Designing a small binder for an ANR family regulator

The target is an ANR family transcriptional regulator from Pasteurellaceae, or possibly one domain of it.

Target sequence: MKTLLRVYLEQADNAAQHEREEKFSIAATKWRSAFHIAPNEKERDWTFACAEYCFKRAIENGQIAIKKTRQLDFQQFMESENA

Starting binder, 94 residues: NDDEVDISEIKILALAIGVLYDEIKDGEINVSNPGQRRWLLRVLRHIKRALKQAVRELSDASGDDAIRKARRKARGAIRKAIRAIRYVLRKAAQ

A model of the two together, with the target as the first chain:
């Protein structure tokens, strides 16, 4: 039987692997997914920071188009919704 | 326009919802009120079903209108899943 911690750790490992490969746009998305399922506040804080780092690196590397309001763009990215 | 829907994110949310459902059902997460427990299990089941349907519709969608409609439904299911996960984790921490 899987636990939420195991599901979370697998997703975080997947995100970290893409980050090591410098696939920062993909890594940011996977860190965001890990953030949403993080089992406690420490893991939520950690994954939020990792997603932010990868998001900024993706912009620097041209993997994500530059937006006029970058801080708002990251917050929108983390919420993943535009309903 | 900037809210792309990633099928892999939907799948991880569905997996997380399923795990939380099992943890409540098996008593690993304690919900002392039996009526509340039953209601929560029903809600989680509905959300997981909606997420799986969203994956199917996104996978099957052809053409801009179908894709746009599938994305809109998927975003709704994603929002509900995120809220439910946060709710369960807050209750588990109390």
């Amino acid at each position: 039987m899987k636990t939420l911690l195991r599901v979370y750790l697998e997703q975080a490992d997947n995100a970290a692997q893409h980050e090591r490969e410098e696939k920062f746009s993909i890594a940011a998305t996977k860190w965001r997914s890990a953030f949403h399922i993080a089992p406690n506040e420490k893991e939520r804080d950690w994954t939020f920071a990792c997603a932010e780092y990868c998001f900024k690196r993706a912009i620097e590397n041209g993997q994500i188009a530059i937006k006029k309001t970058r801080q708002l763009d990251f917050q929108q990215f983390m919420e993943s919704e535009n309903a | 326009n900037d809210d792309e829907v990633d099928i892999s994110e939907i799948k991880i949310l569905a997996l997380a919802i399923g795990v939380l459902y099992d943890e409540i059902k098996d008593g690993e997460i304690n919900v002392s009120n039996p009526g509340q427990r039953r209601w929560l299990l029903r809600v989680l089941r509905h959300i997981k079903r909606a997420l799986k349907q969203a994956v199917r519709e996104l996978s099957d969608a052809s053409g801009d209108d179908a894709i746009r409609k599938a994305r809109r439904k998927a975003r709704g299911a994603i929002r509900k899943a995120i809220r439910a996960i946060r709710y369960v984790l807050r209750k588990a921490a109390q």

The site combines hydrophobic residues (Leu4, Val7, Ile37), a largely polar helical stretch (Thr29, Arg32, Ser33, His36) and the target's C-terminal tail. The binder meets it with helices 1 and 3. All structures and changes in binding described here come from computation, not measurement. Mutations are always in the binder, and each is made on the baseline, the best design so far.

1. Once Asp2→Glu + Leu20→Ser are made, the binder is predicted to grip the target far more loosely than the baseline does. Asp2 only grazes target Asn82 and Leu20 grazes target Leu4, yet the variant has no reliable pose. Such faint contacts hardly explain the loss.

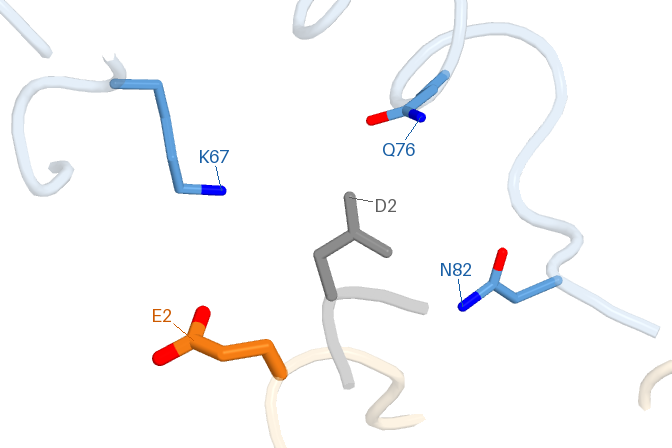
Asp2→Glu overlaid on the baseline pose near target Lys67, Gln76 and Asn82, with the old side chain gray, the new orange and target residues blue. Only one of the repeated predictions is pictured each time, with dashes for its possible hydrogen bonds; the text counts only contacts that most of the models share.

2. The binder bearing Arg86→Tyr + Leu89→Asn is expected to stick about as well as the baseline. Tyr86 rests against target Arg44, removing a close pairing of positive charges. Asn89 gives up leucine's contact with target Leu4, but touches Pro39 and hydrogen-bonds to the Ala38 backbone. Gains and losses may cancel, and the baseline stands.

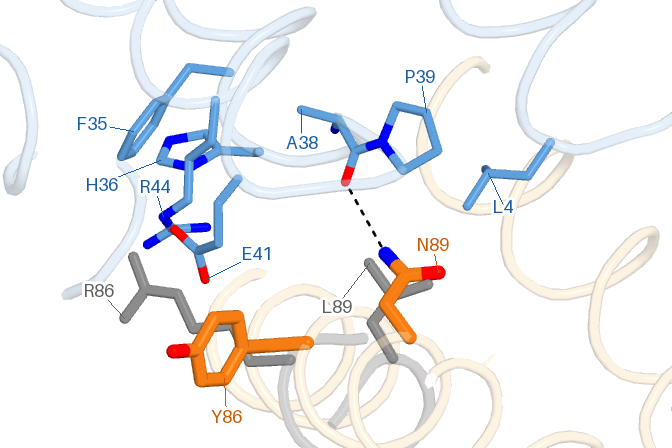
Arg86→Tyr + Leu89→Asn with target Leu4, Ala38, Pro39 and Arg44.

3. With Asp2→Gln + Asp6→Ile, this binder grips better in the prediction and becomes the baseline. Gln2 makes no lasting contact. Where Asp6 brushed target Thr29, Ile6 lies against the tail residues Asn82 and Ala83, while binder Val5 takes over Thr29 from Glu9. Better packing may help, as may shedding two negative charges near an acidic tail.

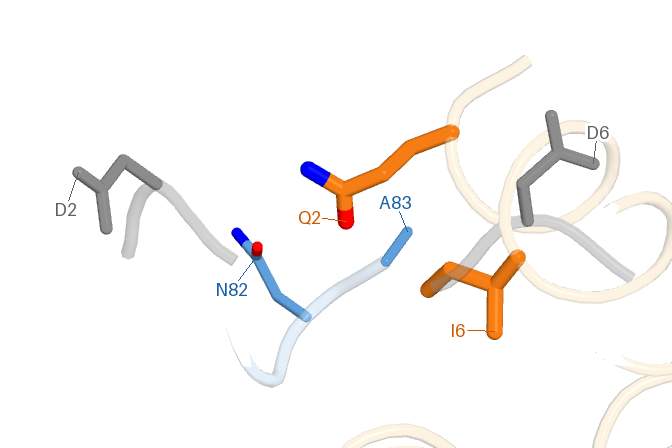
Asp2→Gln + Asp6→Ile by target Asn82 and Ala83, with the old binder overlaid on the new pose.

4. With Glu9→Arg + Val19→Ile, the modelled complex seems far more loosely bound, and no dependable pose emerges. In the baseline, Glu9 forms a salt bridge with target Arg32, and Val19 nestles against target Lys2, Thr3 and Leu4. Charge reversal or crowding by the extra carbon could be responsible; this pair cannot separate them.

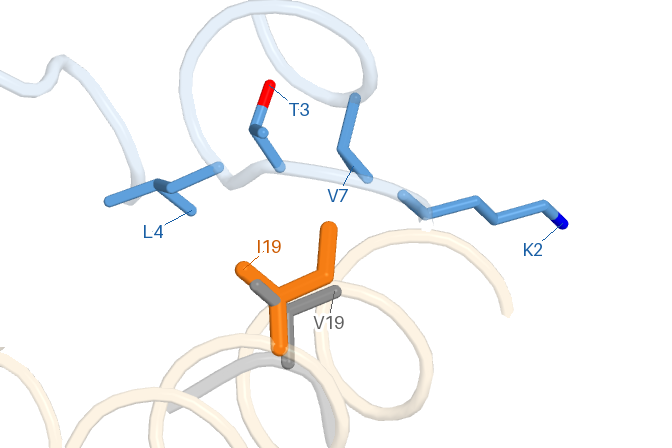
Val19→Ile overlaid on the baseline pose, with target Lys2, Thr3, Leu4 and Val7.

5. Glu9→Leu + Leu15→Ala is predicted to strongly disfavor complex formation. The variant finds no settled placement. Leucine cannot make Glu9's polar interactions, and alanine is probably too short to cover target Val7 as Leu15 does.

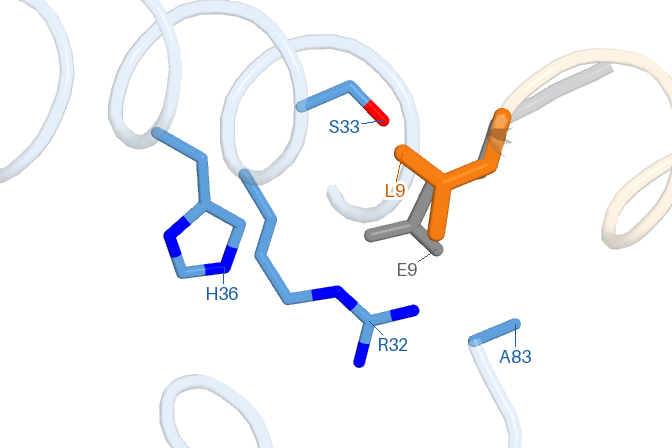
Glu9→Leu overlaid on the baseline pose, with target Arg32, Ser33 and His36.

6. Bearing the Val5→Gln + Arg86→Tyr substitutions, the binder is computed to bind less strongly. Tyr86 again meets target Arg44, but Gln5 loses valine's hold on target Thr29. Since Tyr86 was tolerated in design 2, suspicion falls on Gln5, though neither is tested alone.

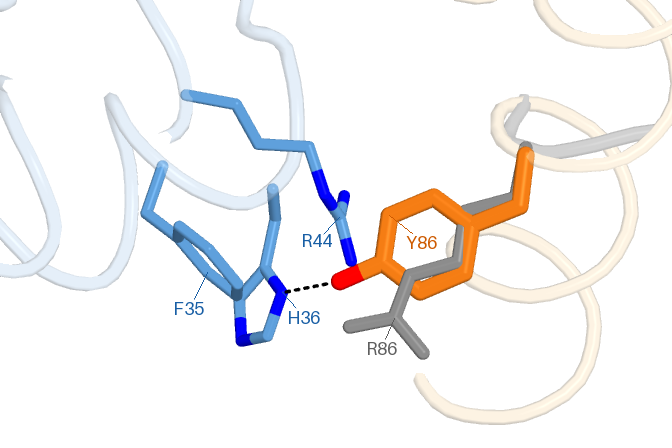
Arg86→Tyr with target Phe35, His36 and Arg44.

7. Once Ala14→Ser + Leu89→Val are made, the binder is expected to grip more tightly, and both enter the baseline. Position 14 has no stable target contact before or after. Val89 sits against target Pro39, whereas Leu89 reached Leu4. A compact side chain may suit the proline ring, but an indirect effect of Ser14 is possible.

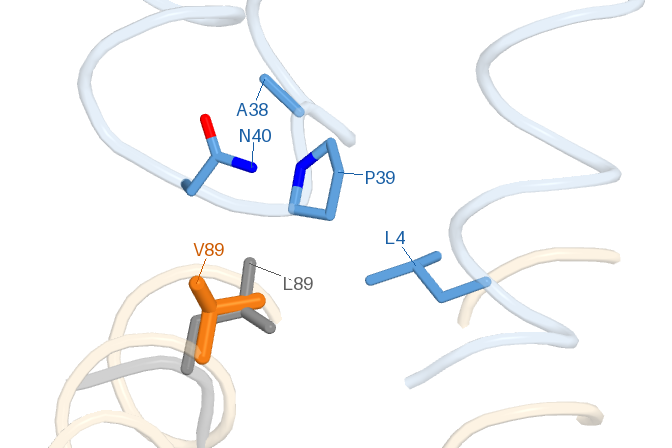
Leu89→Val with target Leu4, Ala38, Pro39 and Asn40.

8. The binder bearing Ile6→Asp is predicted to stick worse than the baseline. Ile6 has no persistent target contact in this baseline, and the restored aspartate merely skims target Thr29, so contacts explain little. Aspartate's charge or poor helix propensity may matter, and the reversal suggests that Ile6 contributed in design 3.

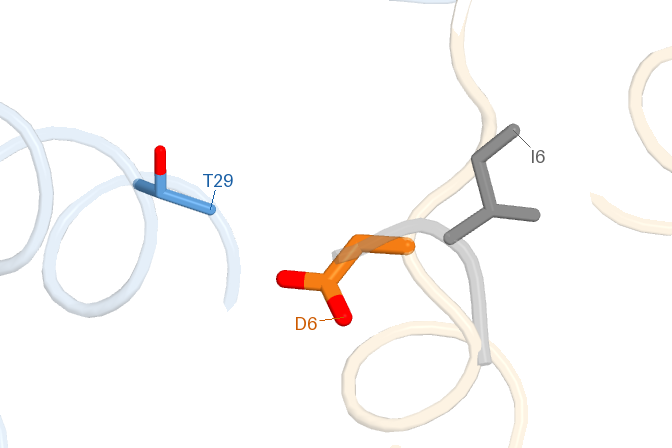
Ile6→Asp beside target Thr29.

9. With Glu9→Leu, this binder is modelled to grip far worse, with no trustworthy pose. Glutamate's salt bridge to target Arg32 is impossible for leucine, which plausibly leaves a polar patch without a hydrogen-bonding partner. This mutation alone could account for design 5.

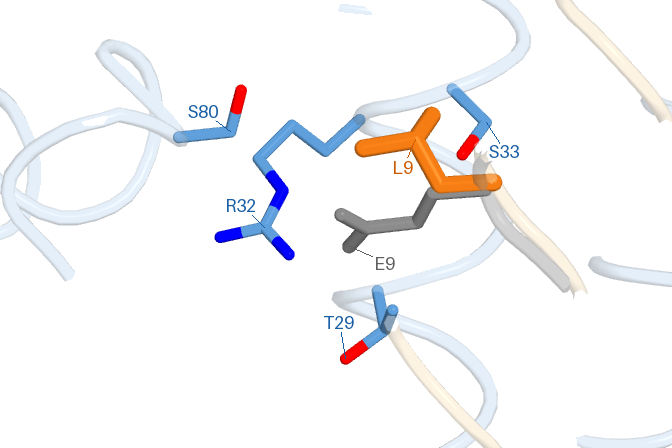
Glu9→Leu overlaid on the baseline pose, with target Thr29, Arg32, Ser33 and Ser80.

10. With Ala16→Gly + Ile85→Met, the predicted complex seems much more loosely bound and lacks a well-defined pose. Ala16 and Ile85 both press on target Ile37, from different helices. Glycine removes a methyl group and tends to loosen a helix, while methionine replaces a branched shape with a flexible one. Either could spoil the fit.

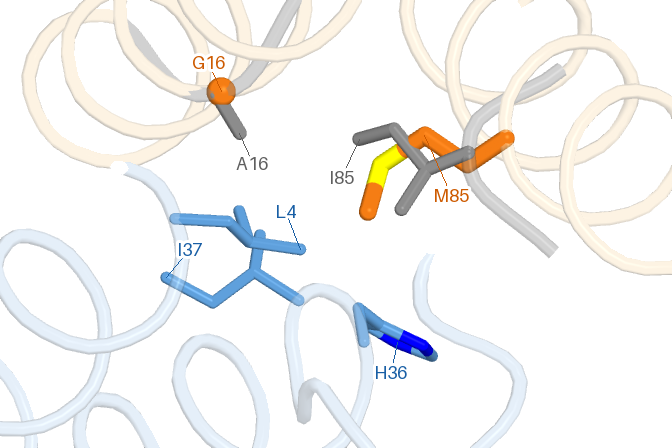
Ala16→Gly + Ile85→Met overlaid on the baseline pose, with target Leu4, His36 and Ile37.

11. Leu20→Ile + Ile85→Arg likely disfavors complex formation severely, according to a prediction that yields no secure pose. Leu20 now lies against target Leu4, and Ile85 against Ile37. A charge in that hydrophobic contact is the more obvious liability, although altered branching at position 20 may also cost.

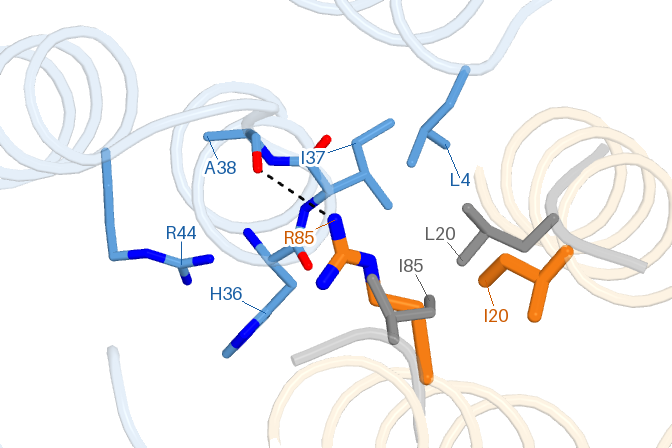
Leu20→Ile + Ile85→Arg with target Leu4, His36 and Ile37.

12. Bearing the Glu9→Arg substitution, the binder is predicted to bind with roughly unchanged strength, so Glu9 stays. The salt bridge gives way to a like-charge contact with target Arg32, but Arg9 also lies along Glu81 and hydrogen-bonds to the backbone of Ser80 and Asn82. Elsewhere, binder Arg86 pairs with target Glu41. Position 9 thus seems to need polar bonding more than a particular charge. This points to Val19→Ile in design 4, although the baseline was different there.

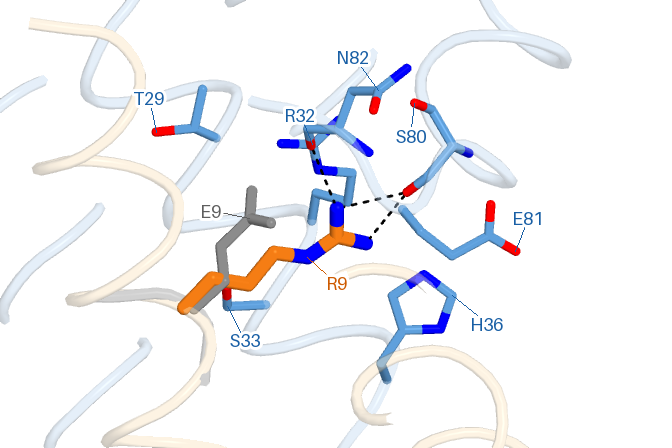
Glu9→Arg with target Arg32, Ser80, Glu81 and Asn82.

13. Once Ile82→Arg is made, the binder is computed to grip more tightly, giving a new baseline. Arg82 keeps isoleucine's contact with target His36 and adds hydrogen bonds to the backbone of Glu79 and Ser80. Securing the tail apparently outweighs the proximity of target Arg32. Binder Gln2 and Val5 also gain contact with target Asn82, while Glu9 trades its salt bridge for a hydrogen bond to Ser33.

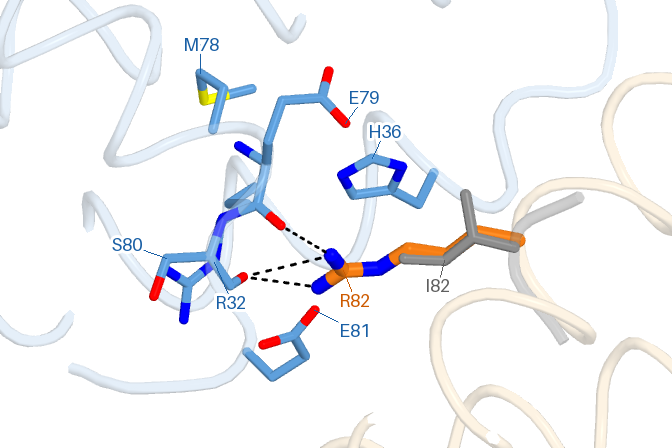
Ile82→Arg with target Arg32, His36, Glu79 and Ser80.

14. The binder bearing Leu15→Gly + Val19→Asp is expected to stick far worse than the baseline, and it cannot be placed with confidence. Glycine has no side chain to lay on target Val7, and aspartate brings charge to valine's seat against Lys2, Thr3 and Leu4. Together they probably dismantle this hydrophobic patch.

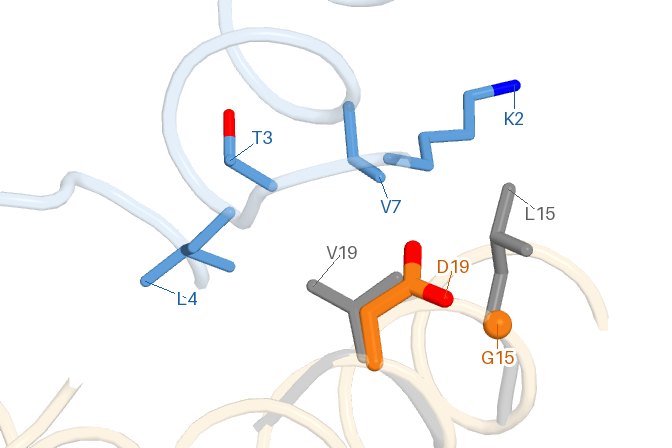
Leu15→Gly + Val19→Asp overlaid on the baseline pose, with target Lys2, Thr3, Leu4 and Val7.

15. With Ile78→Leu + Ile85→Leu, this binder is predicted to grip worse. The leucines keep the same target partners, Glu81 and Ile37 respectively. However, binder Val5 leaves target Asn82, and Glu9 abandons Ser33 for its former salt bridge with Arg32. Side-chain shape seems to matter even when size and hydrophobicity are conserved.

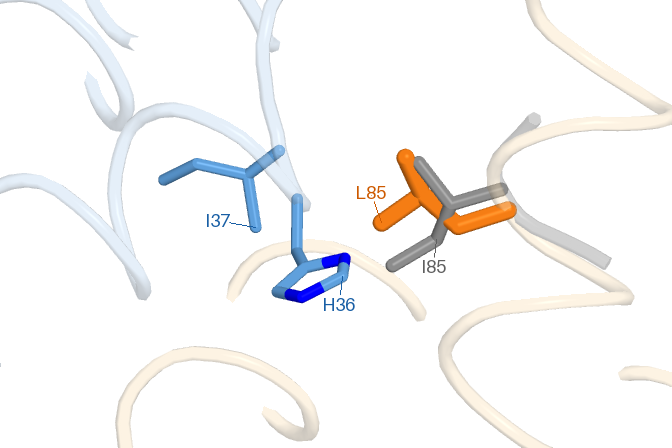
Ile85→Leu with target His36 and Ile37.

16. With Leu15→Phe + Arg79→Tyr, the computed complex seems far more loosely bound. Phe15 retains target Val7 and also reaches Lys2, but Tyr79 loses both the packing and the salt bridge that arginine made with target Glu81. That loss is the visible explanation, though the bulkier ring at position 15 may share the blame.

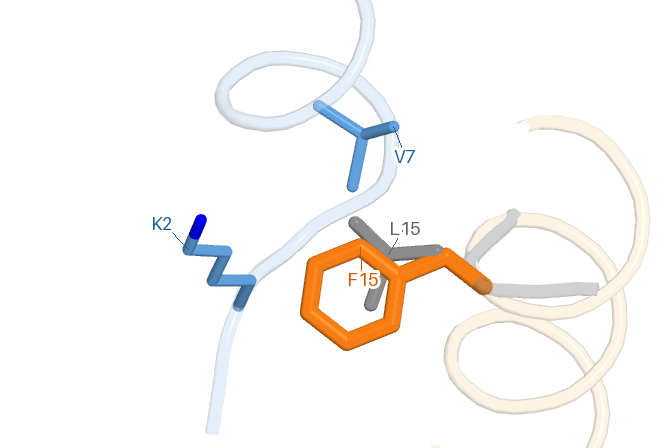
Leu15→Phe with target Lys2 and Val7.

17. Gln2→Asn + Val5→Tyr is predicted to leave complex formation about unaffected, and the baseline is retained. The shorter Asn2 loses touch with target Asn82. Tyr5 preserves valine's contacts with Asn82 and Ala83 and adds a hydrogen bond to Arg32, perhaps offsetting that loss.

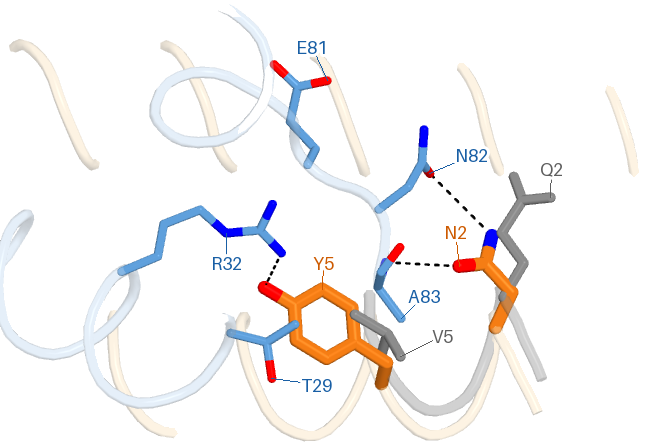
Gln2→Asn + Val5→Tyr with target Arg32, Asn82 and Ala83.

The best overall is design 13, which carries Asp2→Gln + Asp6→Ile + Ala14→Ser + Ile82→Arg + Leu89→Val. It is predicted to bind far better than the starting binder, with a confidently modelled interface.

Final binder: NQDEVIISEIKILSLAIGVLYDEIKDGEINVSNPGQRRWLLRVLRHIKRALKQAVRELSDASGDDAIRKARRKARGAIRKARRAIRYVVRKAAQ

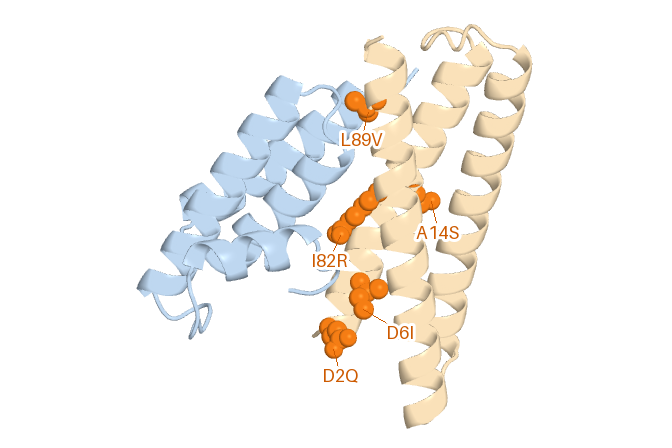
The final complex, with the target pale blue, the binder pale orange and side chains that differ from the start as orange spheres.

The predictions favor a closely fitted hydrophobic center. Binder Leu15, Val19 and Leu20 cover the target's N-terminal patch around Leu4 and Val7, while Ile12, Ala16 and Ile85 surround target Ile37. Every design that alters positions 15, 16, 19, 20 or 85 fares worse, even with conservative replacements. All carry a second mutation, so individual blame is uncertain, but charge, glycine and altered branching look risky here.

Around that center, the predictions favor holding the target's tail. Binder Arg82, the clearest single gain, bonds to its backbone, Arg79 pairs with target Glu81, and valine or tyrosine at position 5 packs against target Asn82 and Ala83. Position 9 accepts the long, hydrogen-bonding glutamate or arginine, and a compact valine at 89 appears to suit target Pro39. Leucine at position 9 and aspartate at position 6 are best avoided.